# Substitutions in an antibody Fv against a DUF2642 protein

The target was a DUF2642 domain-containing protein from Beijerinckiaceae: MSDKDAVMKGLLEKLVSKAKNAHRDTKITTIAGATQIISGHSVQDQEIDIGEVSISWTDGTRTFLIPYSSIDHILMV

The starting Fv, with heavy (HC) and light (LC) chains each numbered sequentially: VH: QVQLVQSGAEVKKPGASVKVSCKAFGYTFTSYPMHWVRQAPGQGLEWVGWINPKNGRTRYAQKFQGRVTMTRDTSISTAYMELSRLRSDDTAVYYCARDFHEEDDKSDSWGQGTMVTVSS VL: DIQMTQSPSSVSASVGDRVTIACQASQYIILELNWYQQRPGKAPQLLIYAADNLLSGVPSRFSGSGSGTDFTLTINSLQPEDFATYYCQQKYKTPLTFGGGTKLEIK

Structure prediction before any mutation:
């Protein structure tokens, strides 16, 4: 785990928690320009795992995994 | 301001069912999940489940699965919790609580509680 | 289910004291921990969400800290109105479980 990975992990932990309490989504934009949404709706069980080098979650049918090295920026939307 | 008003106290015999209502005021009822939490006399808080009032989807603690049903009537901004096959250890105050939303207000909102007593 | 272990179960302290209440989750919950205050005969009231965010209107003598599995509520300069029971709650994964509570008695 790099220092940049540790920083991104902490930022995701804070933002995901804040977004859920605000009933807002977390938007992750990759360096390649793709976007993914983590729902802020607390009744959805997304199995969010903010790991050492990547974040993963599920929408009930698909599993998403994004390495921190692929993330350009994160937003609460 | 947000207000949740619950139905009155109930006394039930073992094996019966109870349905507690929670009427919401002061906000858009369908925009926020509604929690149900109970507290037995002298005991701590226990989450029963929650309902998404927009679509009616629910999630229950496993302990209550099969005995609890949460519903709502969006036309009157009211949530309901029904607990069946009551037993004495279901004696508790039952609270409804709106899910917290930091941007809409500066506090969460809980109902006043409904005492349900199960005795023979 | 995620078990929340809260300690101590009760504490007796004087006005002006600093009181610390601990809460431990049985698994990693990131920052998804709330603290509630419940006065006798009243519904619980949220004090702190996401480990360290104080609700508006909550006195600044209350603070929260921690992440992962170990969390702390601190009351600096205890006041008579702080007599209550305090609960932690994880909001990471359903069922949303509470700690066993800490009864704070002012003496």
């Amino acid at each position: 785990m790099s220092d940049k990975d540790a920083v991104m992990k902490g930022l995701l932990e804070k933002l995901v928690s804040k977004a859920k309490n605000a009933h807002r989504d977390t938007k992750i934009t990759t360096i390649a320009g793709a976007t993914q949404i983590i729902s802020g709706h607390s009744v959805q069980d997304q199995e969010i795992d903010i790991g050492e080098v990547s974040i993963s979650w599920t929408d009930g049918t698909r599993t998403f995994l994004i390495p921190y090295s692929s993330i350009d920026h994160i937003l609460m939307v | 301001q947000v207000q949740l008003v619950q139905s009155g106290a109930e006394v039930k015999k073992p094996g019966a069912s109870v349905k507690v209502s929670c009427k919401a005021f002061g906000y858009t009822f369908t925009s926020y999940p509604m929690h149900w939490v109970r507290q037995a006399p002298g005991q701590g808080l226990e989450w029963v489940g929650w309902i998404n009032p927009k679509n009616g989807r629910t999630r229950y603690a496993q302990k209550f699965q099969g005995r609890v049903t949460m519903t709502r009537d969006t036309s009157i901004s009211t949530a309901y919790m029904e607990l069946s096959r009551l037993r004495s250890d279901d004696t508790a105050v039952y609270y409804c609580a709106r899910d917290f939303h930091e941007e809409d207000d500066k506090s969460d909102s809980w109902g006043q509680g409904t005492m349900v007593t199960v005795s023979s | 289910d995620i078990q929340m272990t809260q300690s101590p179960s009760s504490v007796s302290a004087s006005v002006g004291d600093r009181v610390t209440i601990a809460c431990q989750a049985s698994q990693y919950i990131i920052l998804e921990l709330n603290w509630y205050q419940q006065r006798p005969g009243k519904a619980p009231q949220l004090l702190i969400y996401a480990a360290d965010n104080l609700l508006s209107g909550v006195p600044s003598r209350f603070s929260g800290s921690g992440s992962g599995t170990d969390f702390t509520l601190t009351i600096n300069s205890l006041q008579p109105e702080d007599f209550a029971t305090y609960y932690c709650q994880q909001k990471y994964k359903t069922p949303l479980t509470f700690g066993g509570g800490t009864k704070l008695e002012i003496k």

Nothing was measured in a lab: every structure and every effect was a computed prediction.

## Variant 1

HC D99E with HC H101N made predicted binding stronger. The longer glutamate stayed against target H23 but gave up the aspartate's hydrogen bonds to target H23 and S42. The asparagine lay against target A22 as well as H23, so a smaller side chain may have fitted this loop better. Neither substitution could be credited alone, and both were carried forward.

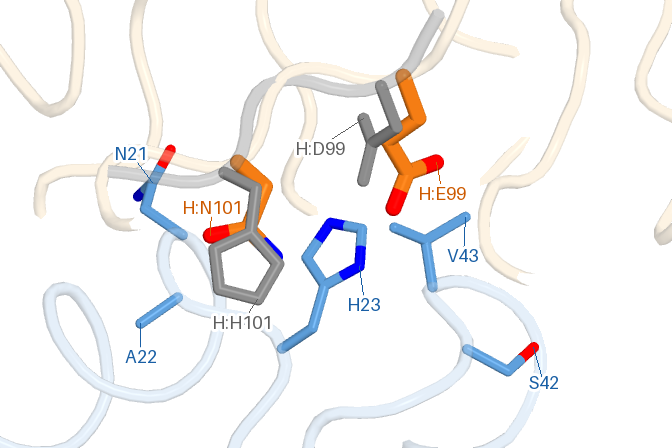
HC D99E and H101N near target A22, H23 and S42, with old side chains gray, new ones orange and target residues blue. Throughout, dashed lines are the polar contacts of just the one model drawn; some don't hold up in repeat predictions, and the text doesn't count them.

## Variant 2

The binder was changed by HC E99K and HC N101H, and a large predicted impairment followed. Both original residues had rested on target H23, but the variant could not be placed reliably. The charge reversal, the returning histidine ring or both may have disturbed that fit. The pair was dropped.

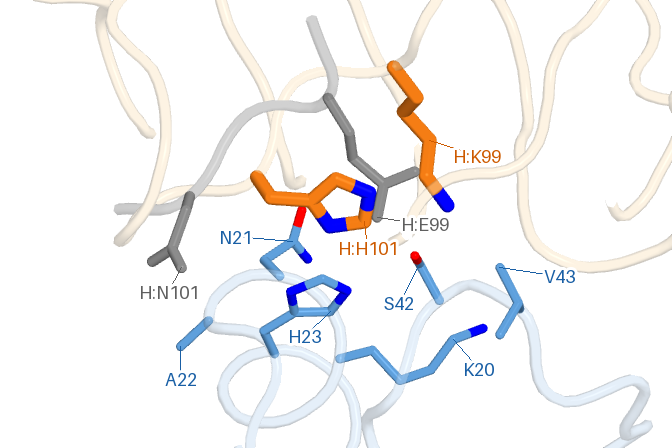
HC E99K and N101H near target A22, H23 and S42.

## Variant 3

When the binder took on HC R59S and HC E102Q, the computed result was essentially no change in binding. HC position 59 only grazed the target with either side chain. HC Q102 lost the glutamate's salt bridge to target K18 but kept its backbone hydrogen bond to target N21. New contacts elsewhere, with target A22 and V43, may have offset the loss. Variant 1 remained the best design so far.

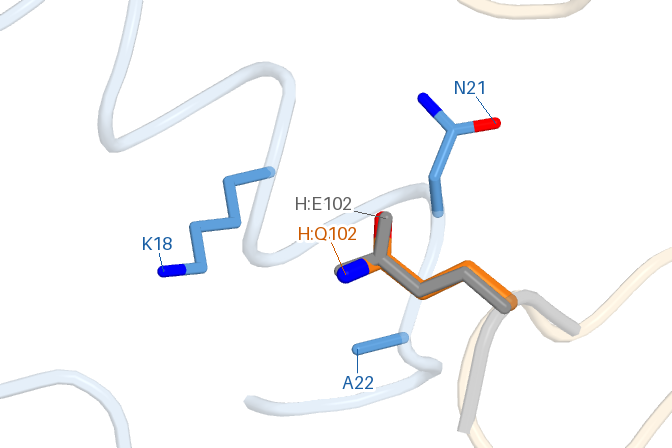
HC E102Q beside target K18, N21 and A22.

## Variant 4

The HC E103Y and LC Y28M variant was predicted to bind worse and was set aside. HC E103 had formed a salt bridge with target R24, and LC Y28 had hydrogen-bonded to target K9 and E13. The new contacts were uncertain, but removing a charge at one site and a hydroxyl at the other plausibly cost these polar interactions.

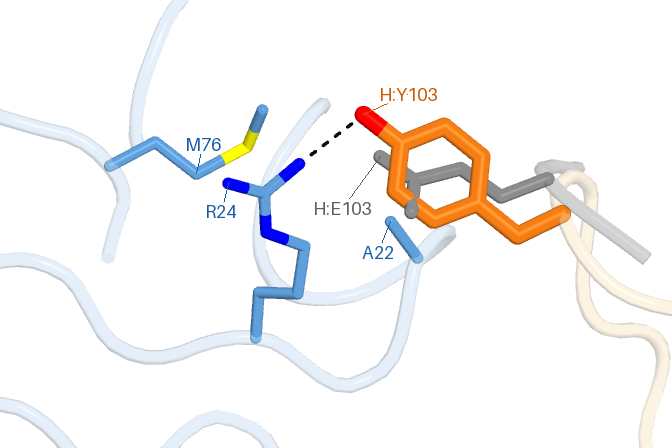
HC E103Y near target A22, R24 and M76.

## Variant 5

LC I30W with LC A50H made modelled binding far weaker, and neither was kept. LC I30 had nestled against target E13 and I50, while LC A50 had skimmed target S17 and N21. No dependable arrangement emerged for the variant. Both replacements were bulkier and may have crowded the target helix.

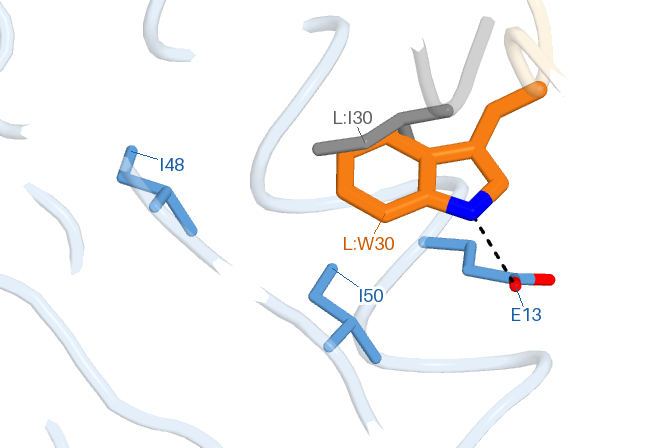
LC I30W beside target E13, I48 and I50.

## Variant 6

The binder received LC Y28W and LC E32H, and severe impairment followed in the prediction. The tyrosine had hydrogen-bonded to target K9 and E13, and the glutamate to target S17. The new rings may have been unable to reproduce that geometry, although the complex was too uncertain to show this. Both were discarded.

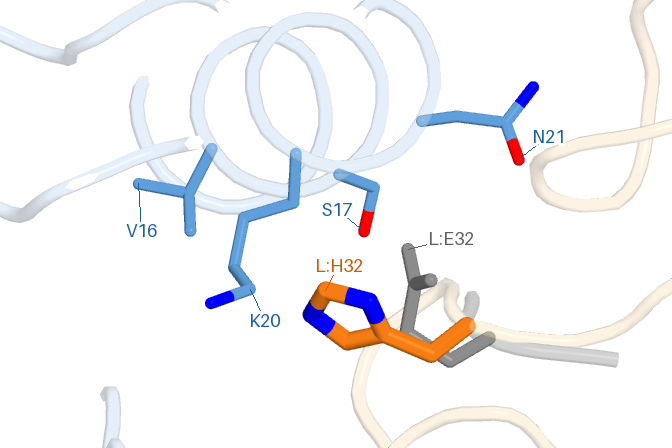
LC E32H near target S17, K20 and N21.

## Variant 7

With HC N101H and LC E32Q, the expected result was weaker binding, so the pair was not adopted. HC N101 had touched target A22 and H23, and LC E32 had bonded to target S17. Without a trustworthy new structure the cause stayed open, though the histidine was a suspect because it undid part of variant 1.

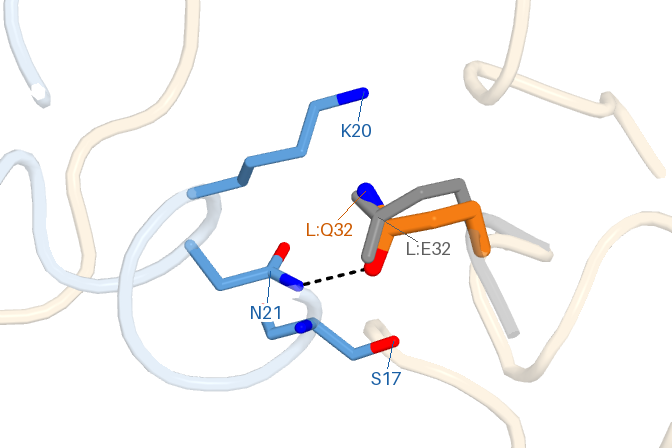
LC E32Q beside target S17, K20 and N21.

## Variant 8

The LC I30E and LC L31D variant bound far worse in the prediction and was rejected. The isoleucine had covered target E13 and I50, and the leucine target K14 and S17. Where the acids would sit was unresolved. They probably removed useful nonpolar surface while bringing negative charge close to target E13.

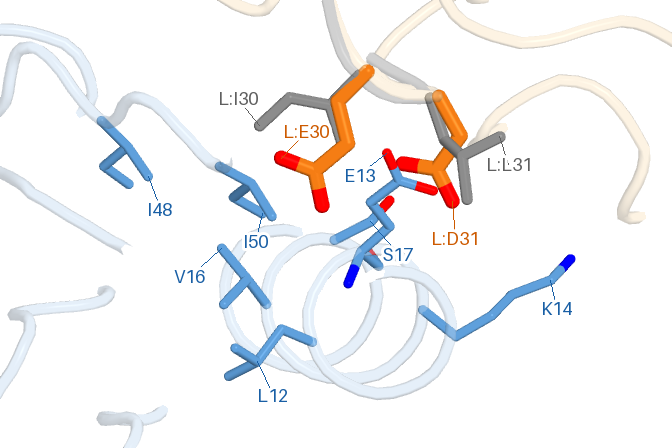
LC I30E and L31D laid onto the earlier design's pose, near target E13, K14, S17 and I50.

## Variant 9

HC R57N with LC E32Q left predicted binding about the same, and variant 1 stayed the best design so far. HC position 57 lost its faint contact with target Q44 and D45. LC Q32 traded a hydrogen bond to target S17 for one to N21, while lying against target S17 and K20. This apparent tolerance of glutamine pointed toward HC N101H as the problem in variant 7.

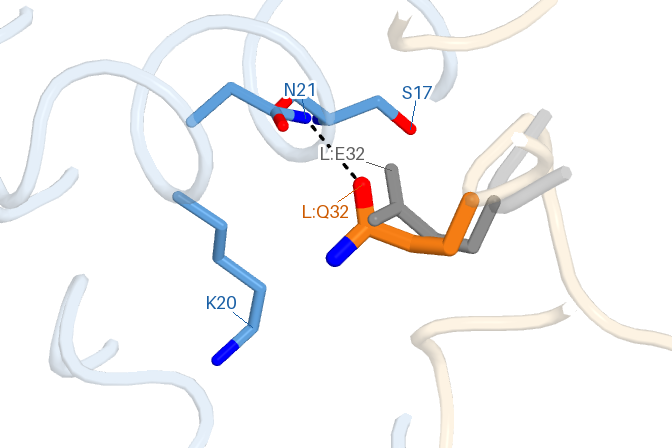
LC E32Q with target S17, K20 and N21.

## Variant 10

The binder was changed by HC K106E and LC L31M, and what followed was a predicted enhancement. Where the leucine had touched target K14 and S17, the methionine lay along target E13 and K14, with its backbone hydrogen-bonded to S17. A flexible nonpolar chain may have suited the carbon stems of those charged residues. HC position 106 had no lasting target contact in either form, but could have acted indirectly. Both substitutions were carried forward.

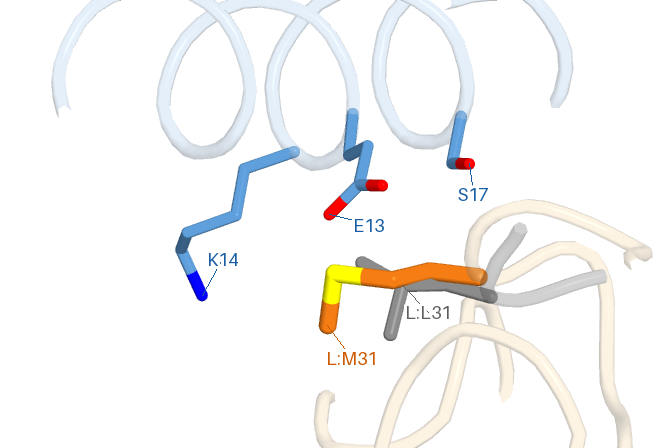
LC L31M beside target E13, K14 and S17.

## Variant 11

When the binder took on HC F100L and LC T94Q, the modelled result was weaker binding than in variant 10, which was retained. The glutamine gained only a glancing contact with target D45. The leucine preserved the backbone hydrogen bond to target H23, yet HC E99 lost its packing against H23, and HC N101 against target A22. The phenylalanine ring may therefore have helped shape CDR-H3.

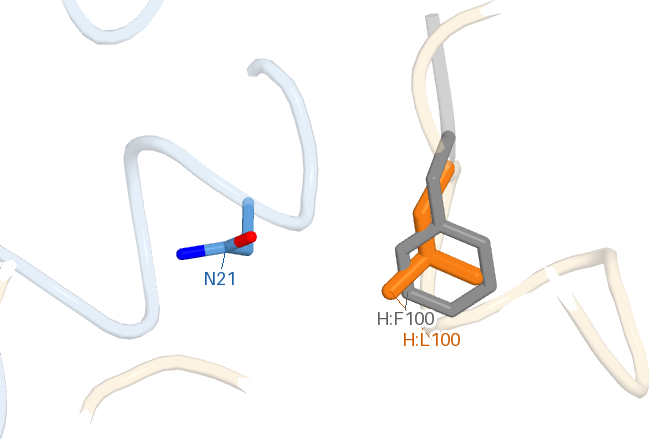
HC F100L near target N21.

## Variant 12

The HC F100T and LC D52Q variant was expected to bind worse and was dropped. Neutral glutamine could not maintain the aspartate's salt bridge to target K14. The threonine kept the backbone bond to target H23, but HC N101 left target A22, and HC E102 lost its bonds to target K18 and N21. Lost charge pairing and a shifted loop were both plausible causes.

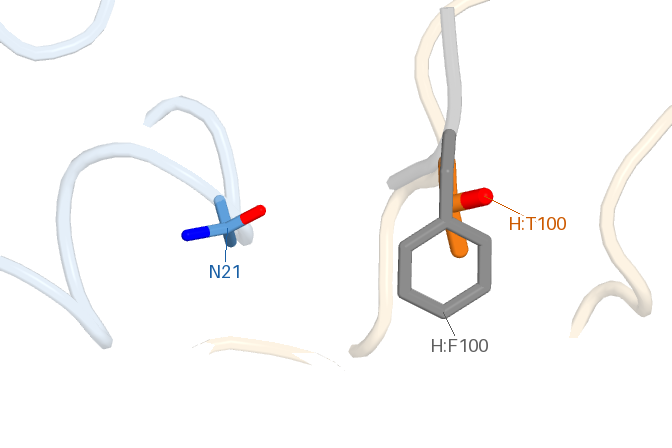
HC F100T near target N21.

## Variant 13

LC E32Q with LC N53S made computed binding stronger, giving a new best design so far. The glutamine exchanged a hydrogen bond to target S17 and a salt bridge to target K20 for a hydrogen bond to target N21. The serine hydrogen-bonded to target K18, which the asparagine had only brushed. LC K91 also bonded to target N21, and LC K93 paired with target E47. Since LC E32Q had appeared earlier without a gain, the serine or the changed background may have made the difference.

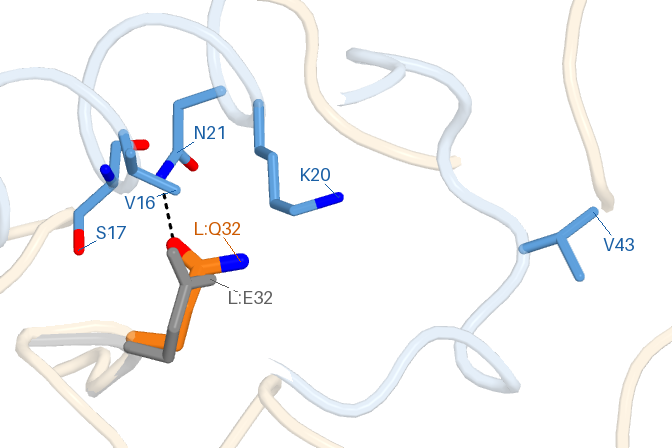
LC E32Q among target S17, K20, N21 and V43.

## Variant 14

The binder received HC F100G and LC D52Q, and a large predicted impairment followed. The salt bridge to target K14 vanished again, and this time so did the backbone bond from HC position 100 to target H23. HC N101 came away from target A22 and H23, while HC D104 found target R24. This suggested that flexible glycine let the loop rearrange. Neither substitution was kept.

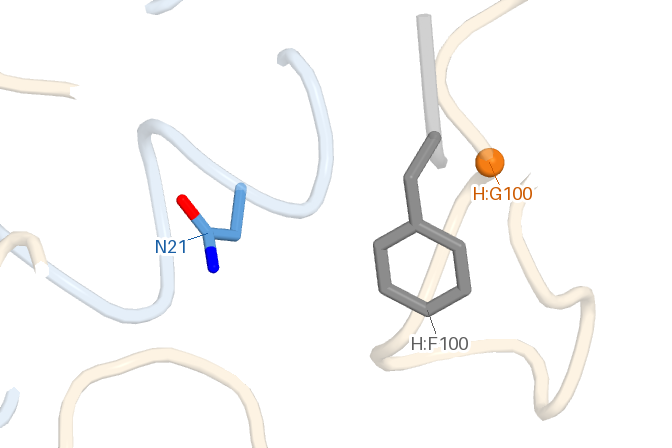
HC F100G near target N21.

## Variant 15

With HC N52D and HC R57D, the predicted result was an improvement in binding, and both were carried forward. Neither position touched the target consistently before or after, so the contacts did not explain the gain. A longer-range effect of the added negative charge was one possibility.

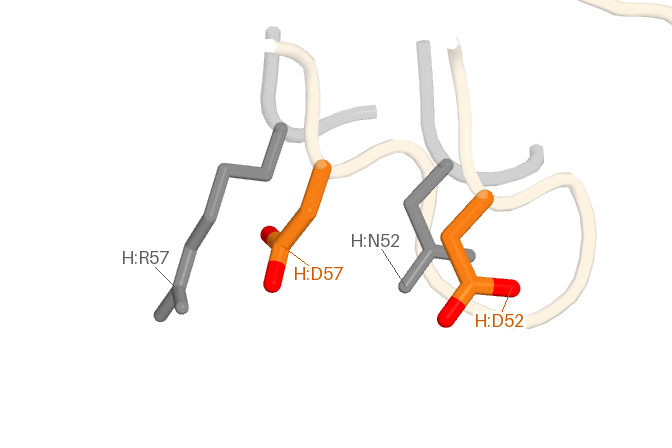
HC N52D and R57D, with no target residue close enough to be drawn.

## Variant 16

The HC W50Y and HC N101Y variant was predicted to bind worse than variant 15 and was set aside. HC Y50 settled against target V43, whereas the tryptophan had just reached target S42. HC Y101 kept contact with target H23 but lost A22, and H23 lost its packing with HC E99 and its backbone bond from HC F100. Like histidine, tyrosine may have been too bulky at position 101.

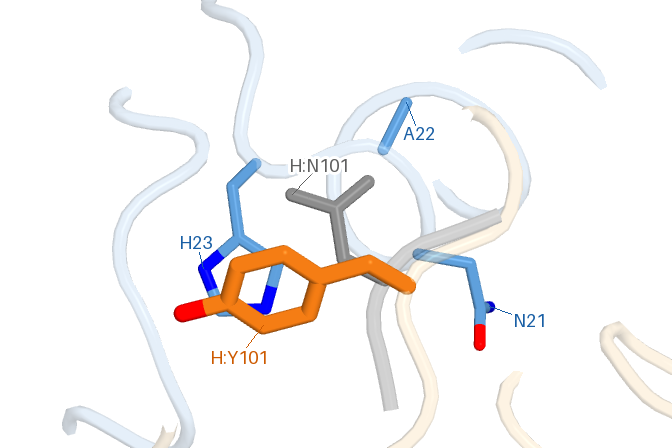
HC N101Y beside target N21, A22 and H23.

## Variant 17

LC Q32K with LC K91D made modelled binding weaker, and the pair was discarded. The new lysine still hydrogen-bonded to target N21 but no longer lay against target K20, perhaps because like charges repelled. The short aspartate did not replace the hydrogen bond that LC K91 had donated to target N21.

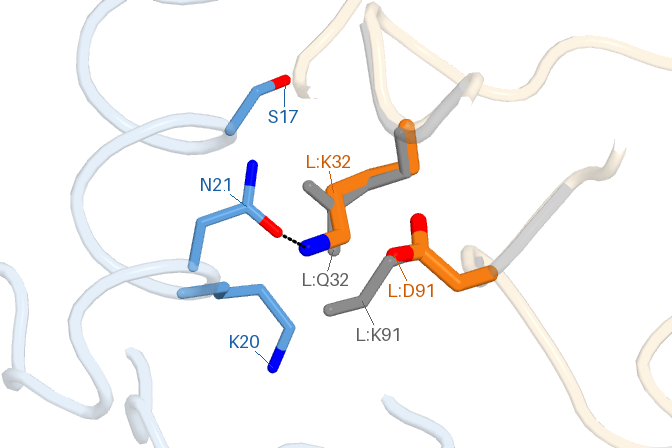
LC Q32K and K91D near target S17, K20 and N21.

## Variant 18

The binder was changed by HC E102H and LC M31Y, and predicted binding fell sharply. The histidine touched target K18, N21 and A22 but lacked the glutamate's salt bridge to K18. The tyrosine stayed on target E13 and K14 but lost the backbone bond to target S17. HC E99 and F100 also lost their bonds to target H23. Extra packing apparently could not repay these polar losses, and neither substitution was kept.

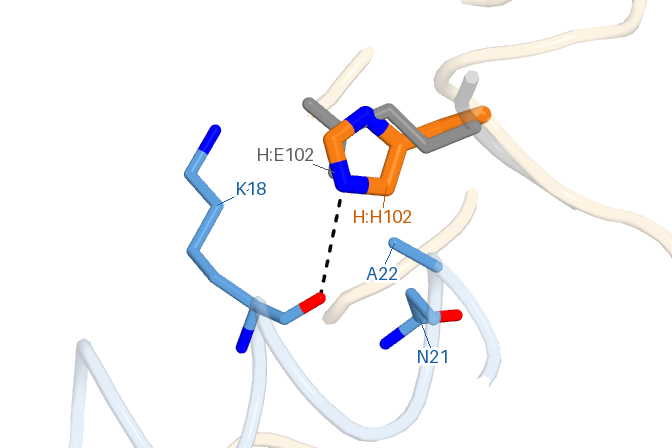
HC E102H beside target K18, N21 and A22.

## The resulting design

The best design overall was variant 15: VH: QVQLVQSGAEVKKPGASVKVSCKAFGYTFTSYPMHWVRQAPGQGLEWVGWIDPKNGDTRYAQKFQGRVTMTRDTSISTAYMELSRLRSDDTAVYYCAREFNEEDDESDSWGQGTMVTVSS VL: DIQMTQSPSSVSASVGDRVTIACQASQYIIMQLNWYQQRPGKAPQLLIYAADSLLSGVPSRFSGSGSGTDFTLTINSLQPEDFATYYCQQKYKTPLTFGGGTKLEIK

It carried HC N52D, R57D, D99E, H101N and K106E, with LC L31M, E32Q and N53S. It was predicted to bind far better than the starting Fv, with moderate confidence in the modelled interface.

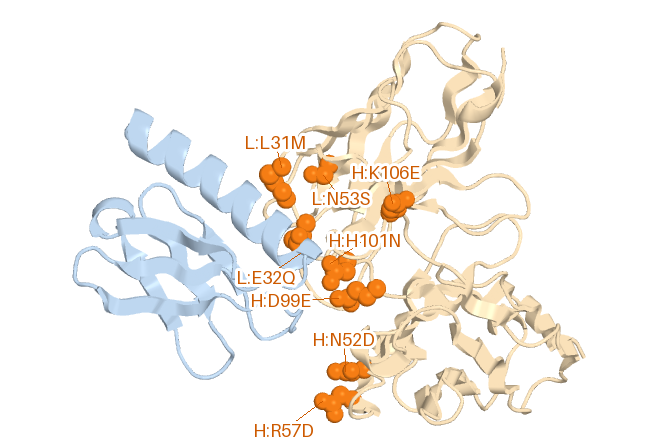
The whole final complex, with the target pale blue, the binder pale orange and side chains that differ from the start as orange spheres.

## What this target wanted from a binder

Because substitutions came in pairs, preferences at single positions remained inferences. In CDR-H3, the predictions favored a close fit around target A22 and H23, with glutamate at HC 99, phenylalanine at HC 100 and a compact asparagine at HC 101. Acids at HC 102 and 103 paired with target K18 and R24, although glutamine appeared tolerable at 102.

Along the target helix, the predictions favored nonpolar, nonaromatic side chains at LC 30 and 31, surrounded by polar partners: LC Y28 for target E13, LC D52 for target K14, LC S53 for target K18, and LC Q32 and K91 for target N21. LC Y92 and K93 held the nearby target strand at I48 and E47. Acids at HC 52, 57 and 106 accompanied gains without steady target contact.

The predictions went against variants that replaced HC F100 with smaller residues, put rings at HC 101 to 103 or LC 30 to 32, placed acids at LC 30 and 31, neutralized LC D52, or reversed the charge at HC 99 or LC 91.